# An antibody Fv against a cyanobacterial DUF4351 protein

Target, a DUF4351 domain-containing protein from Cyanophyceae: MSEIELALNLASQANMTIEEFEVIDRRGMILQDEKGRLAYAEQKGVNRLIMRLLKKRFGELPIEITSQIEDLSLENLERLGEDVLDFNSIDDLSSWLKGQ

Starting antibody Fv: VH: QVQLVQSGAEVKKPGSSVKVSCKASGGSISTGTISWVRQAPGQGLEWMGWITPSLDSTNYAQKFQGRVIITADESSNTAYMELNSLKSEDTAVYYCAKMPRVKNPDGRSSYELRLDIWGQGTMVTVSS VL: DIVLTQTPLSLPVSLGDQASISCRSSQSLLQSDGNTYLHWYLQKPGQSPKLLIYKVSNRASGVPDRFSGSGSGTDFTLKISRVEAEDLGVYFCSQIDLYMQVTFGAGTKLELK

A model of the two together, with the target as the first chain:
């Protein structure tokens, strides 16, 4: 089934013209590109803040810990930011990262 | 293969600053760290610091703390090293070098703790 | 800070000779993960450094098997079984720790007699 046939079927189900569907689809691609850029910028901003907080509290971090932070999703990175207030040592950070 | 291409040679006066660029191609600067290493004429290699672009996190060798600023611009795939308050002893070739980060079979990523890929170097001459 | 001491600083050779370069560390390079991140680089005249040997004894891609590395703890050696003209240049040992602090030895110049 061609992409054109699929698009026509979806537009028909939504009771819209093919031109309207193409505008929405094109707008969705633009919004997804901007959403992707905004999400990455948000991730990088949170990364920067978390790294500053951790370094201030625990000093320089070993590369294994840095790599584990680098692998975190934005949701888990934000959770780390909340939970770090309860840490007493770098061992607590290490244990937290292993639980993720 | 990842390649690192640096900006051209510069001649600077004492007290000024220099900003050297390091553009990656064939891969992203965000998949690893970028280190800066310098070599005075006829001398050995001296590590200056690194940046982890994905975390926007830097670490500077103590000797350069307060004078060096390492940055990355992921949209241009380029890292930068700025050295301030230049002195004649800062005359050197400045290299960028990449430490790759690889995905392991278990799905986690780790660093290969070695400077694998080097730029061609940028000569910075500081003279009156 | 870790100090890497290379000997000799200059190593004059004839082509076809064996060559041996020493790198000694002021403290053990064995890391808590069980690895030793002691590396060797060759810088040919007018070129940037190129990785030869990583983690003591592993040859980097494209490095001929006439190059070998060995050692542990504080004492490390790079050997070239038969020196060729393309091997001439300055050899650096380097260490990296788990905090990514990097140190280089002063270099050993391999040159023709």
């Amino acid at each position: 089934m061609s992409e054109i046939e699929l698009a026509l079927n979806l537009a028909s189900q939504a009771n819209m013209t093919i031109e309207e569907f193409e505008v929405i689809d094109r707008r969705g691609m633009i919004l997804q590109d901007e959403k992707g850029r905004l999400a990455y910028a948000e991730q990088k901003g949170v990364n920067r803040l978390i790294m500053r907080l951790l370094k201030k509290r625990f000093g320089e971090l070993p590369i294994e810990i840095t790599s584990q932070i680098e692998d975190l999703s934005l949701e888990n990175l934000e959770r780390l930011g909340e939970d770090v207030l309860d840490f007493n040592s770098i061992d607590d950070l290490s244990s937290w990262l292993k639980g993720q | 293969q990842v390649q690192l291409v640096q900006s051209g040679a510069e001649v600077k006066k004492p007290g000024s600053s220099v900003k050297v660029s390091c553009k990656a191609s064939g891969g992203s600067i965000s998949t690893g760290t970028i280190s800066w290493v310098r070599q005075a004429p006829g001398q050995g290699l001296e590590w200056m610091g690194w940046i982890t672009p994905s975390l926007d996190s830097t670490n500077y060798a103590q000797k350069f703390q307060g004078r060096v600023i390492i940055t990355a611009d992921e949209s241009s795939n380029t890292a930068y090293m700025e050295l301030n308050s230049l002195k004649s002893e800062d005359t050197a070739v400045y290299y960028c070098a990449k430490m790759p980060r690889v995905k392991n079979p278990d799905g986690r990523s780790s660093y290969e703790l070695r400077l694998d890929i080097w730029g061609q170097g940028t000569m910075v001459t500081v003279s009156s | 800070d870790i100090v890497l001491t290379q000997t000799p600083l200059s190593l004059p050779v004839s082509l076809g000779d064996q060559a041996s370069i020493s790198c000694r560390s002021s403290q053990s390079l064995l890391q808590s993960d069980g690895n030793t991140y002691l590396h060797w680089y060759l810088q040919k005249p007018g070129q940037s450094p190129k990785l030869l040997i990583y983690k003591v004894s592993n040859r980097a891609s494209g490095v001929p098997d006439r190059f070998s590395g060995s050692g542990s703890g504080t004492d490390f050696t790079l050997k070239i079984s038969r020196v060729e003209a393309e091997d001439l240049g300055v050899y650096f040992c380097s260490q990296i720790d788990l905090y990514m602090q990097v140190t280089f030895g002063a270099g050993t110049k391999l040159e023709l007699k």

The site was largely helical. Heavy-chain CDR-H2 faced target Lys44, Asn47, Arg48, Met51 and Lys55, while CDR-H3 met target Ile63, Ser67, Glu70 and Asp71. Light-chain CDR-L3 lay along target Glu60 to Ile63.

All structures and binding outcomes here came from computation, not measurement. Each candidate was built on and compared with the best design so far, the parent. Numbering runs sequentially along each chain.

## CDR-H3 and the acidic patch

The first candidate combined heavy-chain L55V, T58E, R101Q and Y111W, and predicted affinity fell sharply. No reliable complex emerged. In the parent, heavy-chain Arg101 formed salt bridges with target Glu70 and Asp71. Neutral glutamine cannot do this, though any of the substitutions could have contributed.

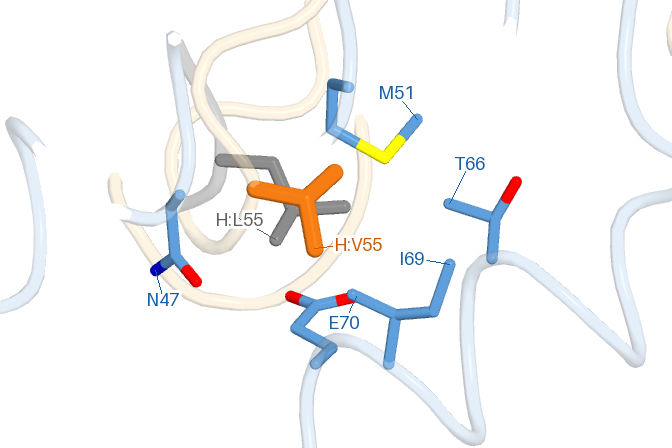
Heavy-chain L55V overlaid on the parent's pose near target Asn47, Met51 and Glu70, with the old side chain gray, the new orange and target residues blue. The close-ups each come from a single predicted structure, whose polar contacts are dashed; a bond that most other predictions lack is treated as absent in the text.

With heavy-chain R101H and S109M plus light-chain L98I, predicted binding was much weaker. The pose was again uncertain. The replaced serine and leucine had bonded through their backbones, so the likelier cause was short, mostly neutral histidine facing the target's acids.

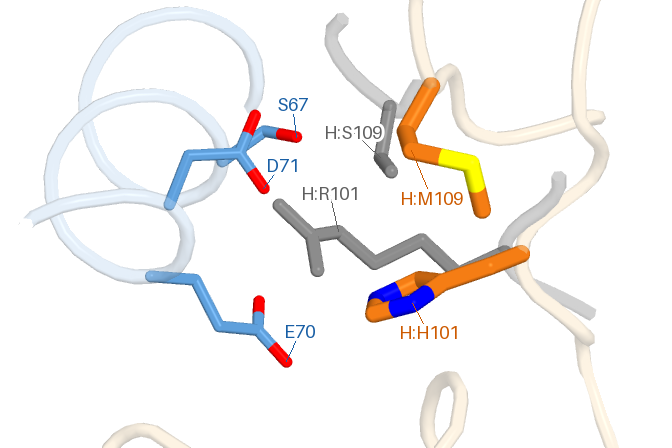
Heavy-chain R101H and S109M overlaid on the parent's pose beside target Ser67, Glu70 and Asp71.

Heavy-chain Y111I alone was expected to hurt severely. The tyrosine had rested against target Ile63 and Ser67 and hydrogen-bonded to Glu70. The candidate could not be placed reliably, suggesting that a smaller, branched hydrophobe could not replace the broad ring.

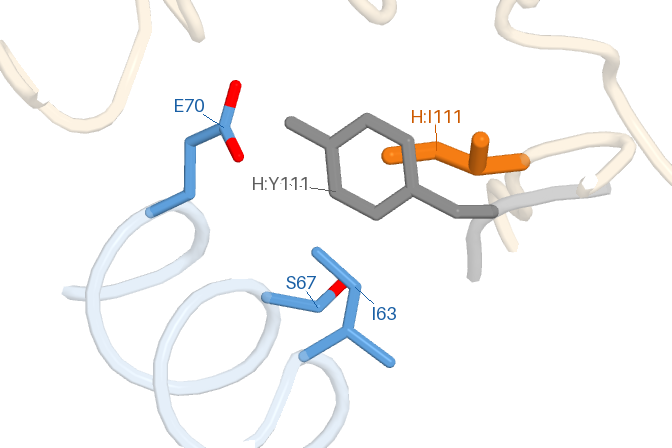
Heavy-chain Y111I overlaid on the parent's pose near target Ile63, Ser67 and Glu70.

## Target Lys55 and the interface rim

Heavy-chain S57N increased predicted affinity, and this candidate became the parent. Like serine, asparagine touched target Met51 and hydrogen-bonded to Lys55; its amide may have met the lysine at a better distance. Nearby, packing against target Lys44 passed from heavy-chain Asp56 to Glu74.

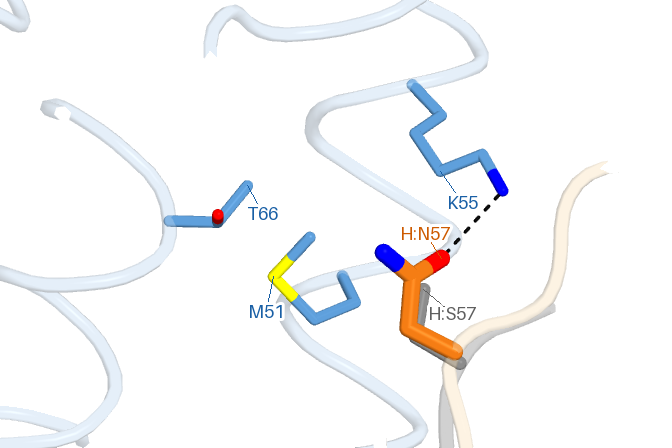
Heavy-chain S57N with target Met51, Lys55 and Thr66.

Light-chain D33N was expected to give a far weaker binder. No dependable pose was found, yet the aspartate had made no lasting contact with the target, so the contacts offered no explanation.

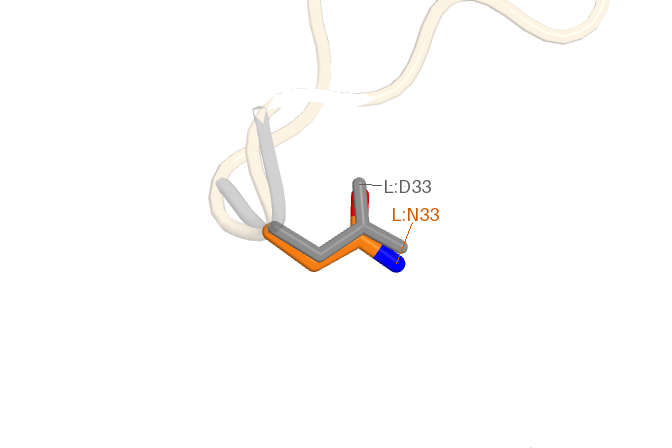
Light-chain D33N overlaid on the parent's pose, with no target residue close enough to draw.

Heavy-chain S30G, S109Q and Y111W together left predicted affinity about unchanged, and the parent was kept. Tryptophan lost the hydrogen bond to target Glu70 but covered Ile63, Glu64 and Ser67, suggesting that aromatic surface mattered more than the hydroxyl. Glutamine bonded to target Asp71 in place of serine's backbone bonds, while glycine stayed peripheral.

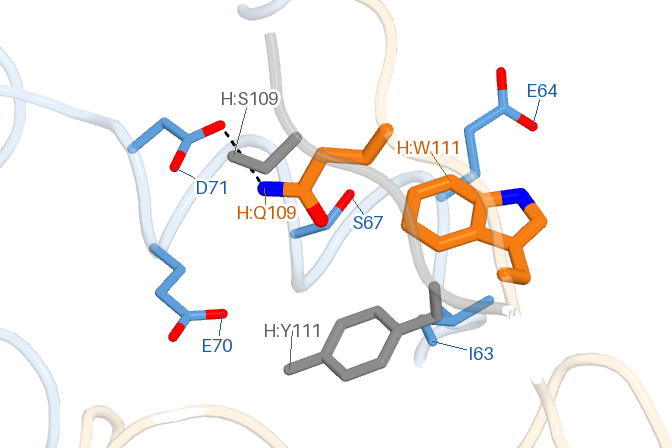
Heavy-chain Y111W and S109Q with target Ile63, Glu64, Ser67, Glu70 and Asp71.

Predicted binding was essentially the same with heavy-chain D106N, which was not adopted. Neither residue engaged the target steadily, consistent with this charge mattering little.

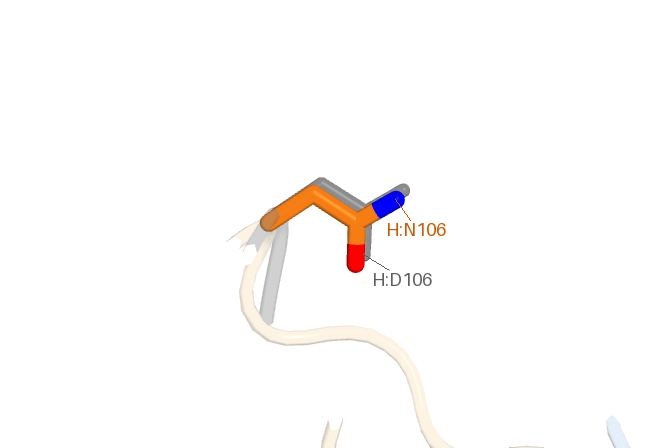
Heavy-chain D106N, with no target residue close enough to draw.

## The loops around target Glu70 and Asp71

Heavy-chain R101Y, R108G, S109T and L113H greatly decreased predicted affinity. Tyrosine hydrogen-bonded to target Glu70 but could not reproduce arginine's salt bridges. Histidine traded packing on target Ile63 for a bond to Glu64, and heavy-chain Asp56 lost its salt bridge to target Arg48. Removing positive charge beside an acidic patch was a plausible cause, though not an isolated one.

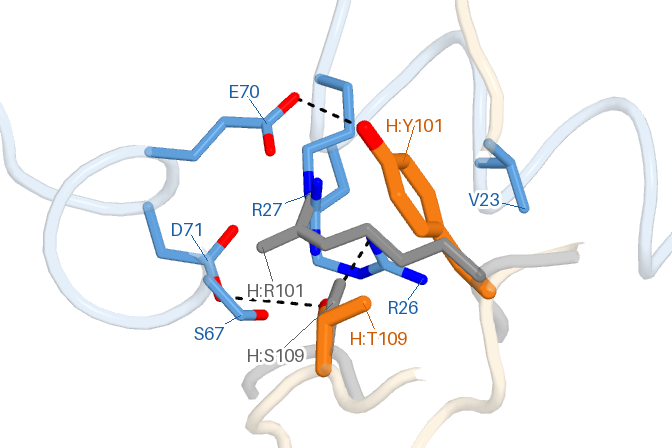
Heavy-chain R101Y and S109T near target Ser67, Glu70 and Asp71, with the parent overlaid on the new pose.

The next candidate carried heavy-chain T52I, M99I and R108K with light-chain D33N. It was expected to be a stronger binder, and all were carried forward. Heavy-chain Ile52 brushed target Ile63 and Thr66 as well as Glu70, Lys108 grazed target Asp71, and the Pro53 backbone gained a hydrogen bond to target Lys44. The other substitutions made no steady contact, and none could be credited individually. The earlier effect of light-chain D33N evidently depended on context.

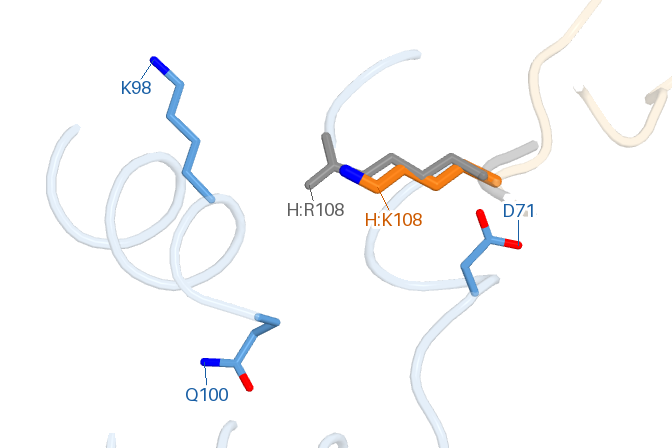
Heavy-chain R108K with target Asp71, Lys98 and Gln100.

Predicted affinity was lower with heavy-chain L55V, K108Y, S109Y and S110T. Valine kept leucine's partners, target Asn47, Met51 and Glu70, but neighbouring heavy-chain Ser54 lost its backbone bond to Asn47. Heavy-chain Tyr109 leaned on target Asp71 instead of bonding to it, and the lysine's charge was gone. Several small losses may have added up.

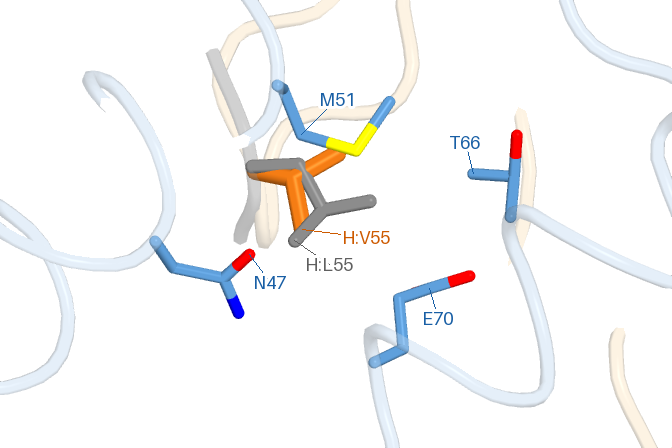
Heavy-chain L55V with target Asn47, Met51, Thr66 and Glu70.

Heavy-chain T33A and R114Y with light-chain Q101R were expected to help, and they entered the parent. None of these positions held a steady target contact before or after. An effect on loop shape was possible, but the contacts did not account for the gain.

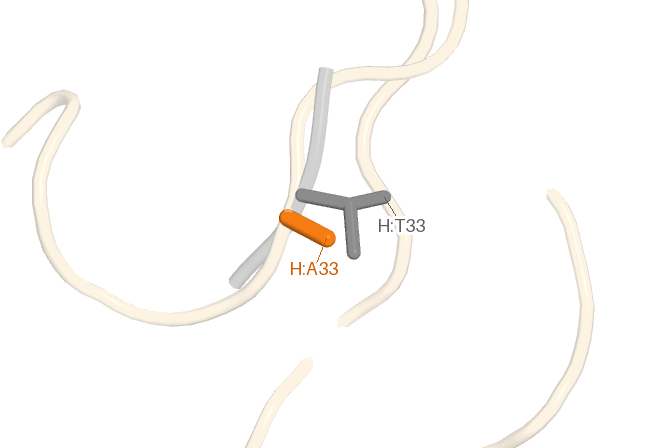
Heavy-chain T33A, with no target residue close enough to draw.

Combining heavy-chain L55D, R101N and S109Q made predicted binding far weaker. Aspartate put a negative charge beside target Glu70, where leucine had packed, and asparagine scarcely reached that glutamate. Glutamine kept the backbone bonds, but heavy-chain Ser54 lost its hold on target Asn47 and Glu70. Repulsion and the missing salt bridges probably acted together.

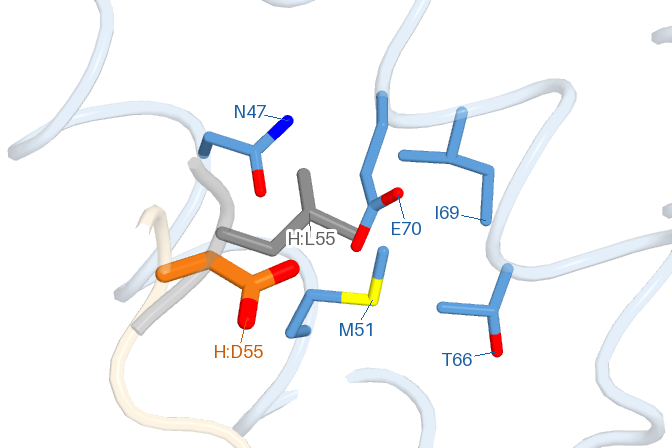
Heavy-chain L55D with target Asn47, Met51, Thr66 and Glu70.

## The CDR-H2 and CDR-L3 contacts

For heavy-chain N57L, N59I and Y111S, predicted affinity dropped steeply. No trustworthy pose remained. The asparagines had hydrogen-bonded to target Lys55 and Glu60, which aliphatic side chains cannot do. Losing the aromatic ring might have sufficed, given the result with heavy-chain Y111I.

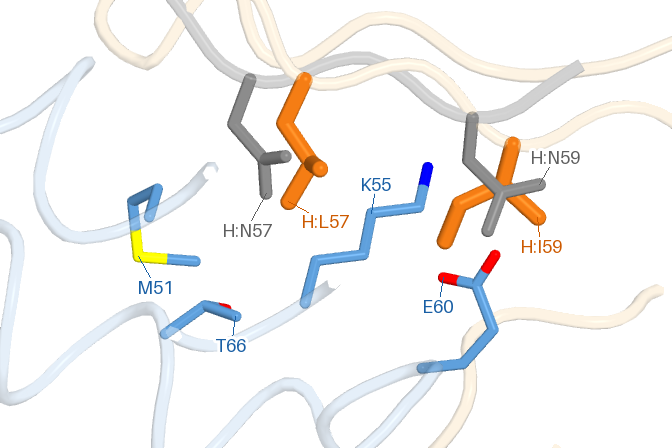
Heavy-chain N57L and N59I overlaid on the parent's pose near target Met51, Lys55 and Glu60.

Heavy-chain S30Y, S54H and D56W with light-chain M100W were expected to hurt badly. Heavy-chain Trp56 still touched target Arg48, but without a salt bridge. Histidine lost serine's hydrogen bonds to target Asn47 and Glu70, bonding to Arg48 instead, and heavy-chain Asn59 released target Glu60. The light-chain tryptophan kept contact with target Ile63, so bulk in CDR-H2 seemed the likelier problem.

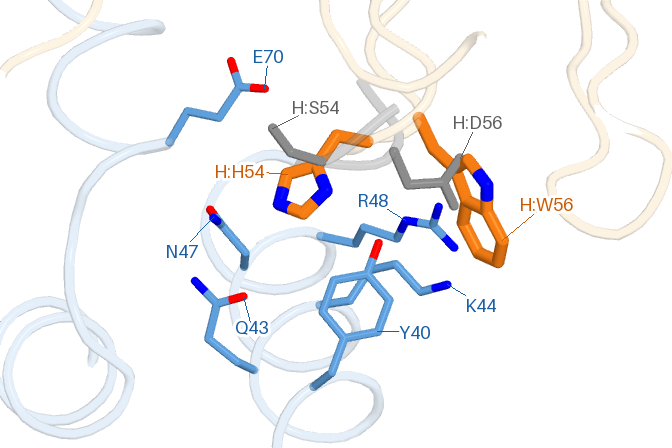
Heavy-chain S54H and D56W with target Lys44, Asn47, Arg48 and Glu70.

Heavy-chain P53Y made little difference to predicted affinity and was set aside. Tyrosine kept the backbone bond to target Lys44 and added packing against it, but heavy-chain Glu74 lost its salt bridge to that lysine. The changes may have cancelled.

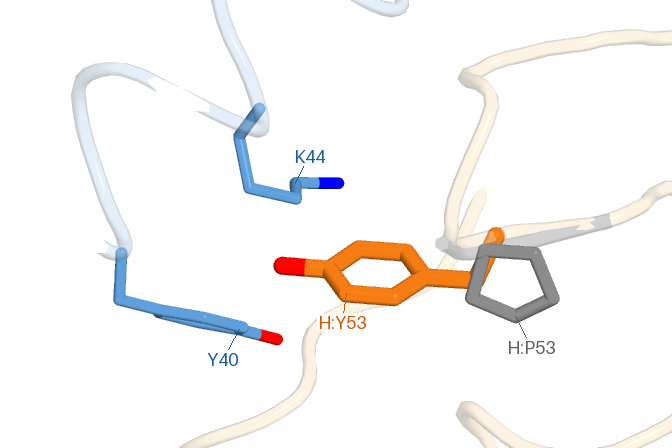
Heavy-chain P53Y with target Tyr40 and Lys44.

Light-chain L98I likewise left predicted binding about level, so the parent stood. The backbone-to-backbone bond with target Ile63 survived, as suits a contact that needs no particular side chain. Added packing on target Pro62 brought no evident benefit.

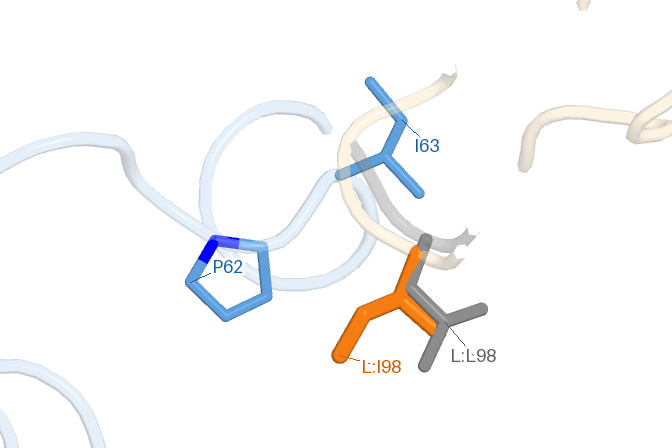
Light-chain L98I with target Pro62 and Ile63.

## The whole interface

The best design carried heavy-chain T33A, T52I, S57N, M99I, R108K and R114Y with light-chain D33N and Q101R. Its modelled interface was confident, and its predicted affinity was far higher than at the start.

Final antibody Fv: VH: QVQLVQSGAEVKKPGSSVKVSCKASGGSISTGAISWVRQAPGQGLEWMGWIIPSLDNTNYAQKFQGRVIITADESSNTAYMELNSLKSEDTAVYYCAKIPRVKNPDGKSSYELYLDIWGQGTMVTVSS VL: DIVLTQTPLSLPVSLGDQASISCRSSQSLLQSNGNTYLHWYLQKPGQSPKLLIYKVSNRASGVPDRFSGSGSGTDFTLKISRVEAEDLGVYFCSQIDLYMRVTFGAGTKLELK

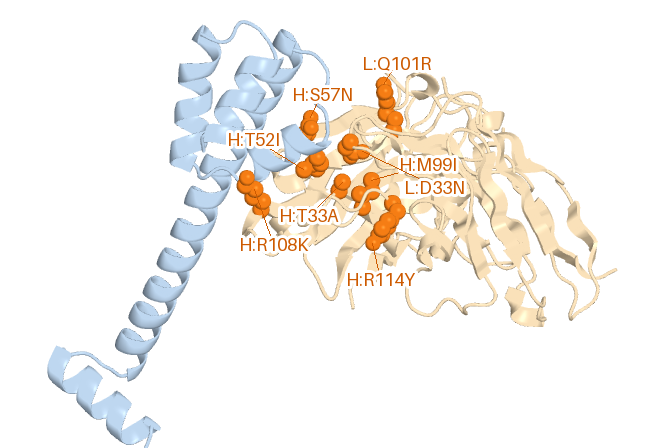
The final complex, with the target pale blue, the binder pale orange and side chains that differ from the start as orange spheres.

The predictions favored heavy-chain Arg101 opposite target Glu70 and Asp71, although it was never replaced alone, and a large aromatic at heavy-chain 111 over target Ile63 and Ser67. In heavy-chain CDR-H2 they favored a small polar residue at 54, leucine at 55 against target Met51, aspartate at 56 for target Arg48, and asparagines at 57 and 59 for target Lys55 and Glu60. Only the preference at 57 was isolated. Heavy-chain Glu74 paired with target Lys44, while heavy-chain Leu113 and light-chain Met100 gave target Ile63 hydrophobic cover.

Heavy-chain 109 and light-chain 98 bonded through their backbones and tolerated some variation. The predictions argued against negative charge beside target Glu70, a non-aromatic residue at heavy-chain 111, and bulky or nonpolar replacements for the hydrogen-bonding side chains of CDR-H2.